# Design review: a nanobody against a Clostridium helix-turn-helix protein

The target is a helix-turn-helix domain-containing protein from Clostridium, possibly a single domain of it.

Target sequence: MIRVNLDKYLAKEERNVAWVYSKTGIAKTTLYKLRDNETTSISFDVLEKLCDLFNCEIKDMLEQHVKDIK

Starting nanobody: QVQLQESGGGLVQAGGSLTLSCAVSGLTISRYLMGWFRQAPGKEREFVAAINGKYGITYYTDSVKGRFTISRDNAKNTVFLQMNSLKPEDTAVYYCAAVRKVPDDRRTYAGAYDYWGQGTQVTVSS

Predicted starting complex, target first:
């Protein structure tokens, strides 16, 4: 499964969704879903803005997890 | 060829102020995380401040918060460090550094930065 690490960056920087909105203009409703991993997609524009805001690479914002095989 | 050139260092009495400049060529600072590090004799190079070139978001080590201000002028491709209320423990060689993106939030790690200036000496007398 793929997850978005916005929640991890917000916690580490001690910031919230309102701050990200104020800097990037990404709609708060979109940011809440990304923070909570309640979406199955992210636009290239949003991804670029988040990576530029946190000075991180795409691979740091998006993680792919391989679940244990049963 | 990337070049970072610091200037503005010198001798100042405690409580005084200095402004450091870092003139950059060979890269566009608006696309980079720009930082200031310092190294006192016999110590490791330590993080002072950083600025996100695109959004202007600033970061400071705790010991300089409220006293130092990092800024940039993207049109001049130059980064600044305004140092107020200087203390003898601020005495160090100050280095400008640059990196495109830092992996795993290593913003404060000198090893995360790809480009470095030669340094400028700041000496604060008591």
């Amino acid at each position: 499964m793929i997850r978005v690490n916005l929640d991890k960056y917000l916690a580490k920087e001690e910031r919230n969704v309102a701050w990200v909105y104020s800097k990037t203009g990404i709609a708060k409703t979109t940011l809440y879903k990304l923070r909570d991993n309640e979406t199955t997609s992210i636009s290239f524009d949003v991804l670029e803005k988040l990576c530029d805001l946190f000075n991180c690479e795409i691979k740091d914002m998006l993680e792919q997890h391989v679940k244990d095989i049963k | 060829q990337v070049q970072l050139q610091e200037s503005g260092g010198g001798l100042v009495q405690a409580g005084g102020s200095l402004t450091l400049s870092c003139a950059v060529s060979g890269l566009t600072i608006s696309r980079y995380l720009m930082g200031w590090f310092r190294q006192a004799p016999g110590k490791e190079r330590e993080f002072v401040a950083a600025i996100n070139g695109k959004y202007g978001i600033t970061y400071y080590t705790d010991s300089v918060k409220g006293r130092f201000t990092i800024s940039r002028d993207n049109a001049k491709n130059t980064v600044f460090l305004q140092m107020n209320s200087l203390k003898p423990e601020d005495t160090a060689v100050y280095y400008c550094a640059a990196v495109r993106k830092v992996p795993d939030d290593r913003r404060t790690y000198a090893g995360a930065y790809d480009y470095w200036g030669q340094g400028t000496q700041v000496t604060v007398s008591s």

Numbering runs sequentially along each chain and follows no antibody scheme. The site spans the target's helical residues Glu13, Trp19, Lys23, Thr24, Glu48, Lys49, Asp52 and Leu53, and its loop residues Asn55, Cys56 and Glu57.

Every structure, gain and loss described here is a computational estimate, not a measurement. Each variant carries replacements in the nanobody and is compared with the reference, the best design so far.

1. In CDR2, lysine 54 goes to arginine, tyrosine 55 to phenylalanine and isoleucine 57 to valine. Lys54 forms a salt bridge with target Asp52, Tyr55 lies against target Lys23, Thr24, Asp52 and Leu53, and Ile57 meets target Trp19 and Lys23. Computed binding goes up sharply, and this variant becomes the reference. Arg54 pairs with both target Glu48 and Asp52, Phe55 adds target Lys49 to the ring's contacts, and Val57 keeps the same neighbours. The broad guanidinium group plausibly suits the two carboxylates, though no replacement can be credited alone.

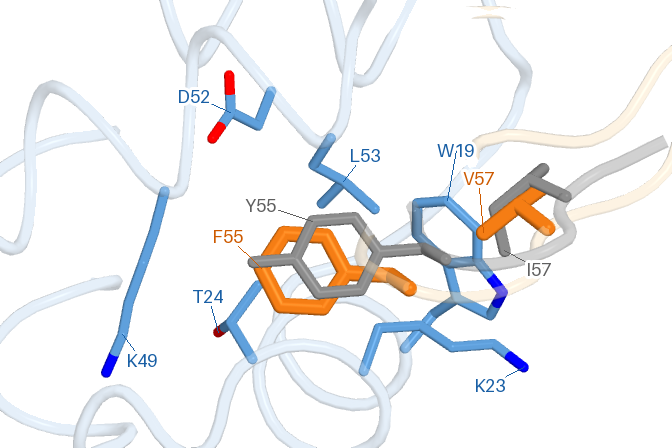
Tyrosine 55 to phenylalanine and isoleucine 57 to valine, with old side chains gray, new ones orange, and target residues including Trp19, Lys23 and Lys49 blue. These views use one predicted model apiece and draw its polar contacts as dashes; some don't hold up in repeat predictions, and the text doesn't count them.

2. Asparagine 52 goes to tyrosine, tyrosine 59 to threonine and lysine 101 to valine. Binder Asn52, in CDR2, hydrogen-bonds to the backbone of target Asp52, while Tyr59 only grazes target Glu13, Leu53 and Asn55. Lys101, in CDR3, bonds to the target's Cys51 backbone, pairs with its Asp52 and touches its Cys56 and Glu57. The predicted effect is strongly negative. No reliable complex emerges, but a bulky ring may not fit where asparagine approaches the backbone.

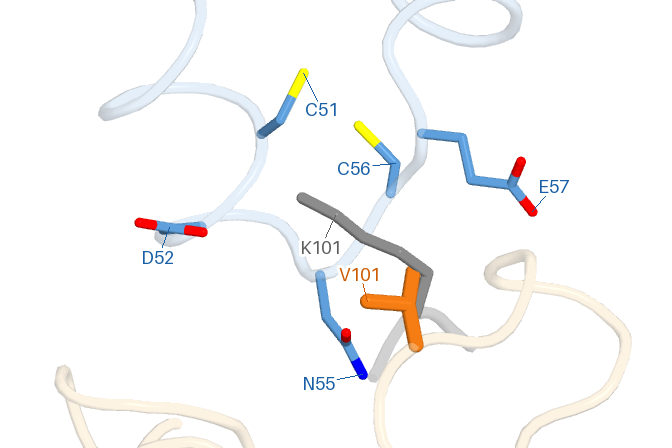
Lysine 101 to valine, beside target Cys51, Asp52, Cys56 and Glu57.

3. Leucine 33, a CDR1 residue resting on target Asn55, goes to isoleucine. This is expected to hurt. Ile33 keeps that contact, while binder Asp104 now lies near the like-charged target Glu13. Branching closer to the backbone may shift the fit unfavourably.

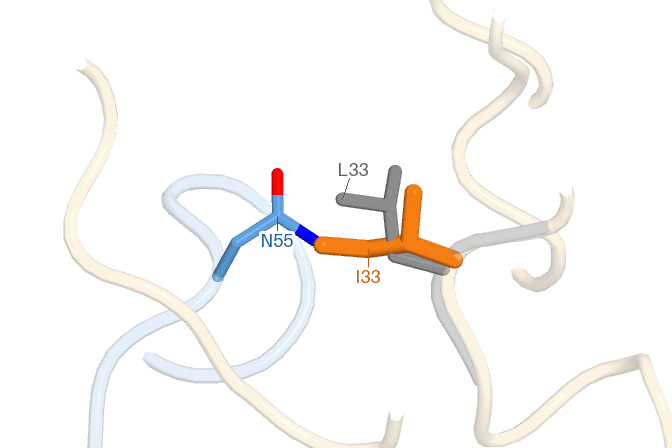
Leucine 33 to isoleucine, next to target Asn55.

4. Arginine 31 goes to methionine, asparagine 52 to aspartate and aspartate 105 to arginine. Arg31, in CDR1, forms salt bridges with target Glu48 and Asp52, and Asn52 bonds to the target backbone. Asp105, in CDR3, pairs with target Lys12 but sits near target Glu13. Computed binding falls steeply, leaving no trustworthy pose. Removing a positive charge and adding a negative one beside the target's acidic patch is a likely cause.

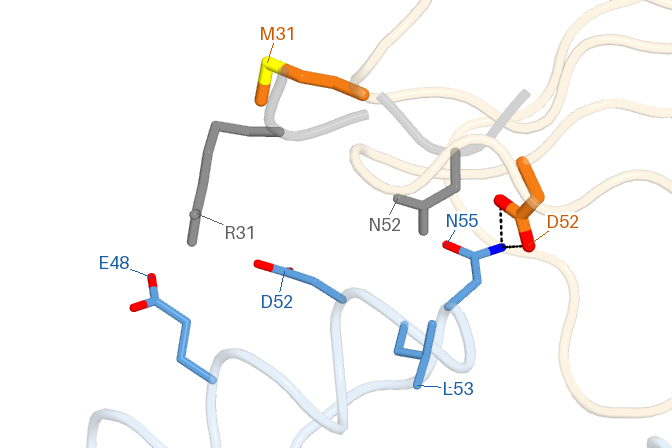
Asparagine 52 to aspartate and arginine 31 to methionine, with target Glu48, Asp52, Leu53 and Asn55.

5. The replacements are asparagine 52 to tyrosine, phenylalanine 55 to arginine and arginine 100 to histidine. Asn52 supplies its hydrogen bond, Phe55 covers the patch around target Thr24 and Leu53, and Arg100, in CDR3, pairs with target Asp52. Together they are expected to hurt badly. The nanobody cannot be placed with confidence, perhaps because hydrogen bonding, packing and charge pairing are all disturbed.

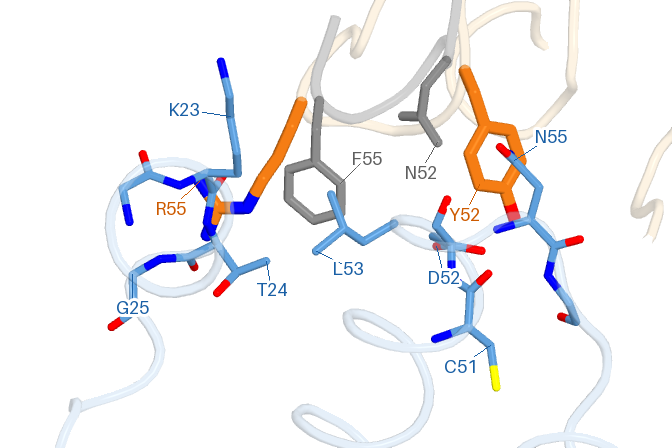
Phenylalanine 55 to arginine and asparagine 52 to tyrosine, overlaid on the reference pose near target Lys23, Thr24, Asp52 and Leu53.

6. Arginine 54, which bridges target Glu48 and Asp52, goes to serine. Computed binding goes down. Ser54 merely brushes target Asp52, and both salt bridges disappear. This isolated replacement suggests that the position needs reach and positive charge.

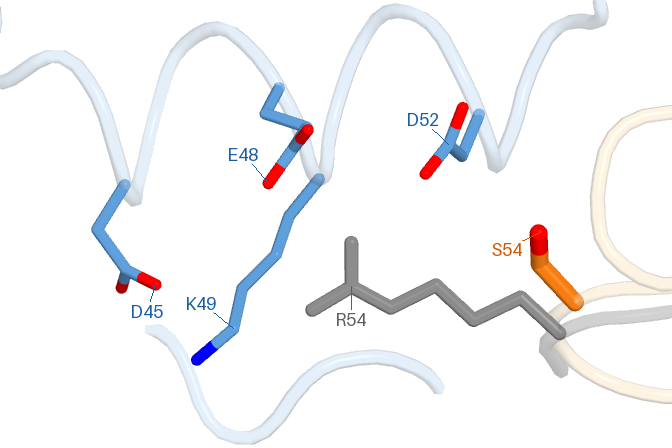
Arginine 54 to serine, facing target Asp45, Glu48, Lys49 and Asp52.

7. Asparagine 52 goes to leucine, phenylalanine 55 to isoleucine and tyrosine 59 to arginine. Asn52 bonds to the backbone of target Asp52, Phe55 lies on the adjoining helical surface, and Tyr59 makes only glancing contact. The predicted effect is large and negative, with no dependable pose. Leucine's side chain cannot hydrogen-bond and isoleucine lacks the ring's flat face, so either loss could contribute.

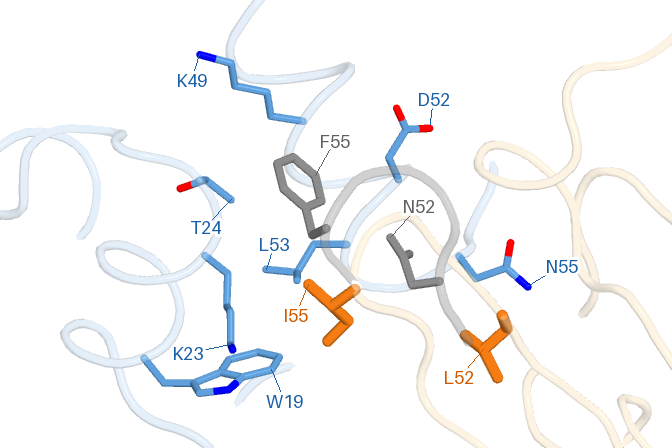
Phenylalanine 55 to isoleucine and asparagine 52 to leucine, near target Lys23, Asp52, Leu53 and Asn55.

8. Phenylalanine 55 and valine 57 both go to glutamine, and valine 102 to aspartate. The first two cover the surface around target Trp19, Lys23 and Leu53, while Val102 shares a main-chain hydrogen bond with target Asn55. Computed binding drops far below the reference, and the arrangement is unresolved. Polar amides probably make poor partners for a surface of ring and aliphatic carbon.

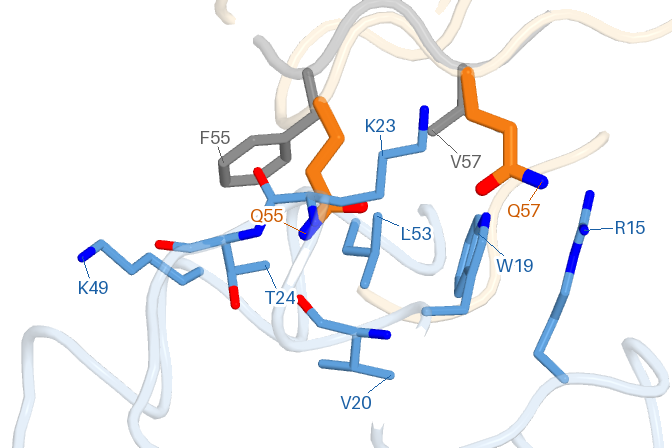
Phenylalanine 55 and valine 57 to glutamine, overlaid on the reference pose by target Trp19, Lys23, Thr24 and Leu53.

9. Arginine 54 goes to lysine, phenylalanine 55 to tyrosine and valine 57 to threonine. Arg54 engages target Glu48 and Asp52, Phe55 reaches from target Lys23 to Lys49, and Val57 touches target Trp19 and Lys23. The predicted effect is negative. Lys54 loses target Glu48, Tyr55 loses target Lys49 and Thr57 loses target Lys23. A new hydrogen bond from binder Tyr59 to target Glu13 apparently does not make up the difference.

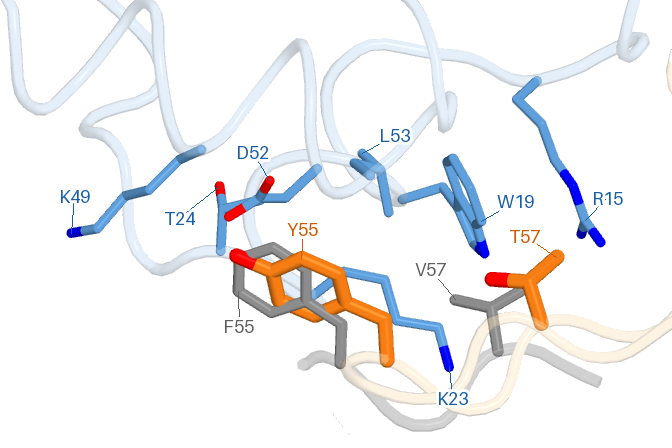
Phenylalanine 55 to tyrosine and valine 57 to threonine, with target Trp19, Lys23, Lys49 and Leu53.

10. Asparagine 52 goes to leucine, lysine 101 to proline and alanine 110 to aspartate. Asn52 and Lys101 bond to the target backbone at Asp52 and Cys51 respectively, whereas Ala110 has no lasting contact. The combination is expected to hurt severely. Without a credible pose, the loss of those hydrogen-bonding side chains is only a likely explanation.

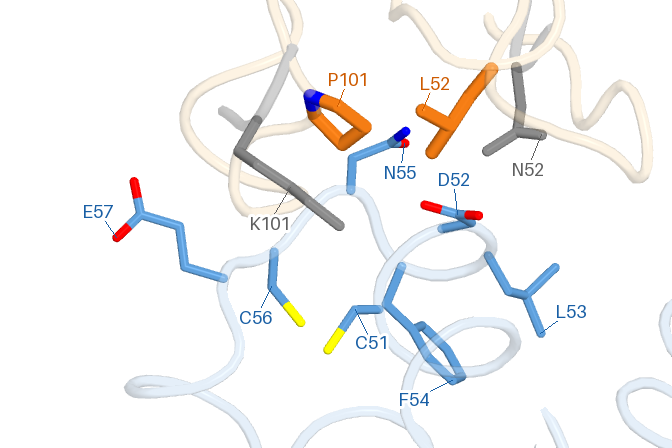
Lysine 101 to proline and asparagine 52 to leucine, overlaid on the reference pose along target Cys51 to Glu57.

11. This variant takes leucine 33 to aspartate, asparagine 52 to proline and lysine 101 to arginine. Leu33 touches target Asn55, while Asn52 and Lys101 both engage target Asp52. Computed binding goes down greatly, and no clear docking is found. Proline may distort CDR2, and aspartate puts a charge where a nonpolar group sat.

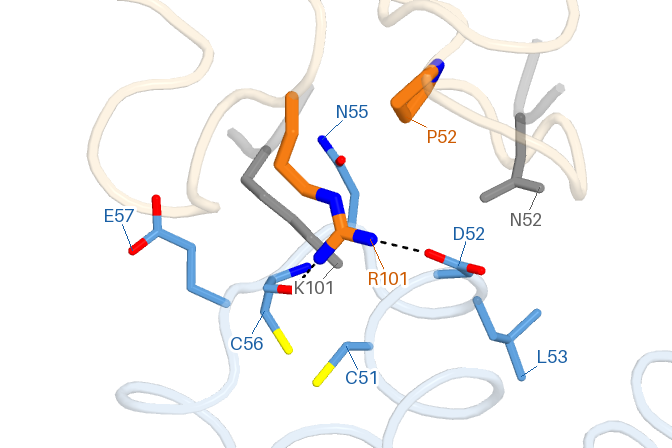
Lysine 101 to arginine and asparagine 52 to proline, near target Cys51, Asp52, Asn55 and Glu57.

12. Arginine 31, paired with target Glu48 and Asp52, goes to glutamate. The replacement is expected to hurt. Glu31 holds no stable contact, as would follow if the acidic patch repels it.

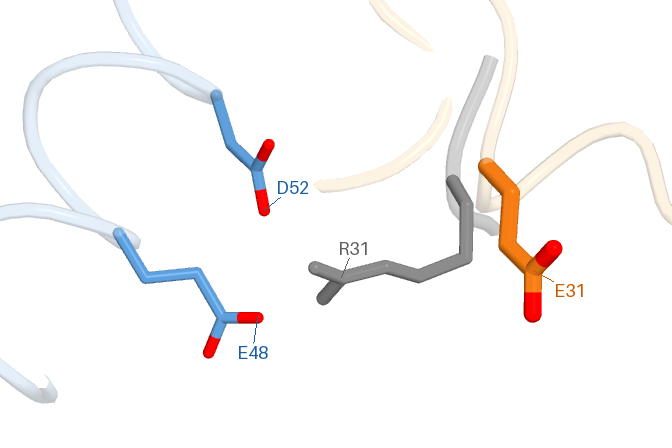
Arginine 31 to glutamate, opposite target Glu48 and Asp52.

13. Leucine 33 goes to isoleucine, arginine 54 to lysine and lysine 101 to arginine. Leu33 meets target Asn55, Arg54 the target's acidic pair, and Lys101 target Cys51, Asp52, Cys56 and Glu57. The predicted effect is heavily negative, with no convincing pose. Each replacement is conservative, but the first two also appear in variants 3 and 9 respectively, so penalties in shape may accumulate.

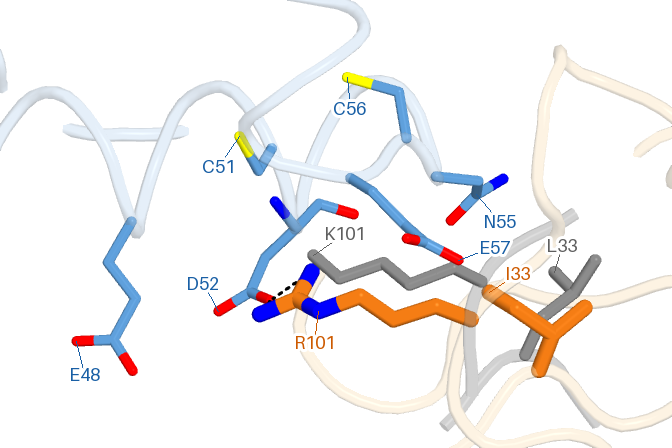
Lysine 101 to arginine and leucine 33 to isoleucine, with target Asp52, Asn55, Cys56 and Glu57.

14. Arginine 106, a CDR3 residue without a persistent target contact, goes to glycine. Computed binding goes up, making this the reference. Gly106 also has no regular partner, but binder Lys101 trades contact with target Cys56 for target Asp60. The contacts do not clearly explain the gain, though glycine may let the loop settle differently.

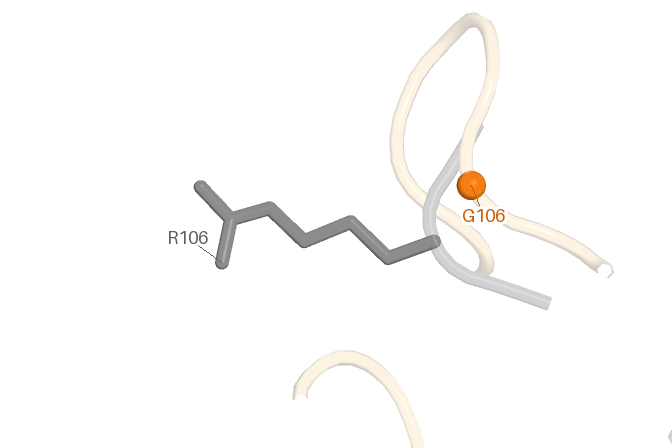
Arginine 106 to glycine, with no target residue near enough to draw.

15. Lysine 101 goes to tyrosine, and aspartate 104 and tyrosine 109 both to proline. In this reference, Lys101 touches target Glu57 and pairs with target Asp60, close to the like-charged target Lys59. Asp104 pairs with target Lys12, and Tyr109 has no consistent partner. The set is expected to help, and it becomes the reference. Tyr101 lies against target Cys56 and Glu57, neither proline holds a contact, and binder Arg31 loses its packing against target Glu48 but keeps the salt bridge. The ring may relieve repulsion while the prolines stiffen CDR3, but their shares cannot be separated.

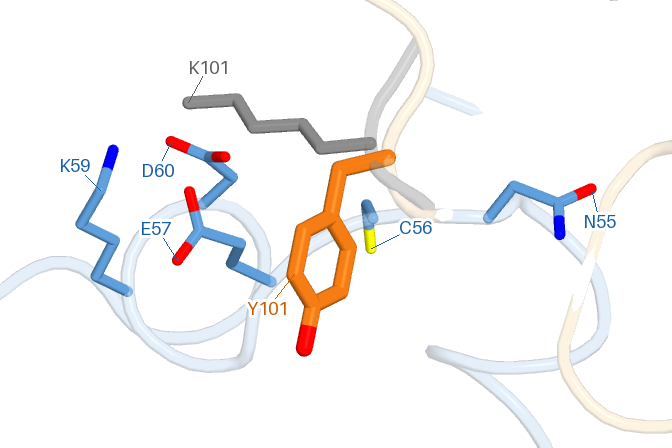
Lysine 101 to tyrosine, beside target Cys56, Glu57, Lys59 and Asp60.

16. Tyrosine 101, resting on target Cys56 and Glu57, goes to aspartate. Computed binding falls sharply, and the pose becomes uncertain. A short carboxylate probably gives up the ring's packing and is repelled by target Glu57 and Asp60.

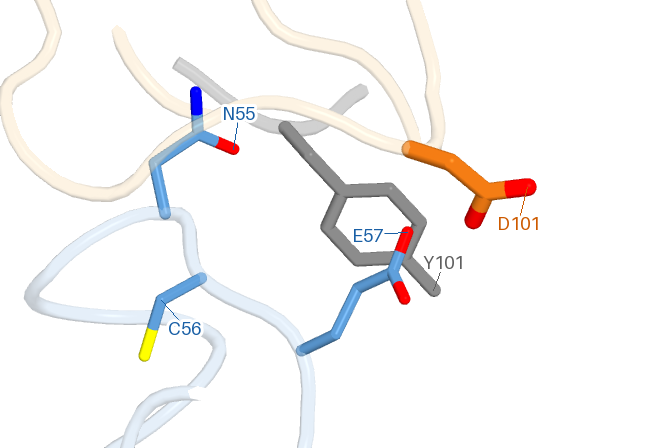
Tyrosine 101 to aspartate, near target Asn55, Cys56 and Glu57.

The best design is variant 15, which carries Arg54, Phe55, Val57, Tyr101, Pro104, Gly106 and Pro109. Its computed binding is far above that of the starting nanobody, and its interface is predicted with moderate confidence.

Final sequence: QVQLQESGGGLVQAGGSLTLSCAVSGLTISRYLMGWFRQAPGKEREFVAAINGRFGVTYYTDSVKGRFTISRDNAKNTVFLQMNSLKPEDTAVYYCAAVRYVPPDGRTPAGAYDYWGQGTQVTVSS

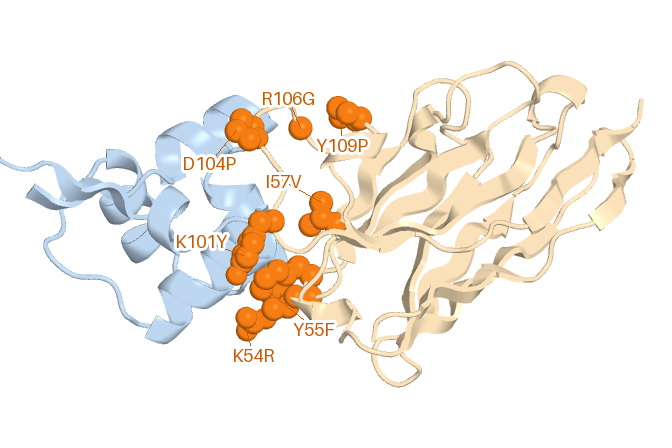
The whole final complex, with the target pale blue, the binder pale orange and side chains that differ from the start as orange spheres.

The predictions favor a binder that surrounds target Glu48 and Asp52 with long, positive side chains. Single replacements support arginine at binder positions 31 and 54, and Arg100 joins the same cluster. They also favor nonpolar residues such as Phe55 and Val57 over the target's Trp19, Lys23 and Leu53 surface, and leucine at 33 against target Asn55. Binder Asn52 is worth keeping for its hydrogen bonds to the target backbone: every variant replacing it is predicted to fare much worse, although none changes it alone. In CDR3, the favored design sets Tyr101 on the target loop, bonds the Val102 backbone to target Asn55 and pairs Arg107 with target Glu13, with glycine at 106 outside the contact surface. The predictions argue against acidic residues at binder positions 31 and 101, a short side chain at 54 and, less directly, polar residues at 55 and 57. Even conservative replacements at this interface can lower computed binding.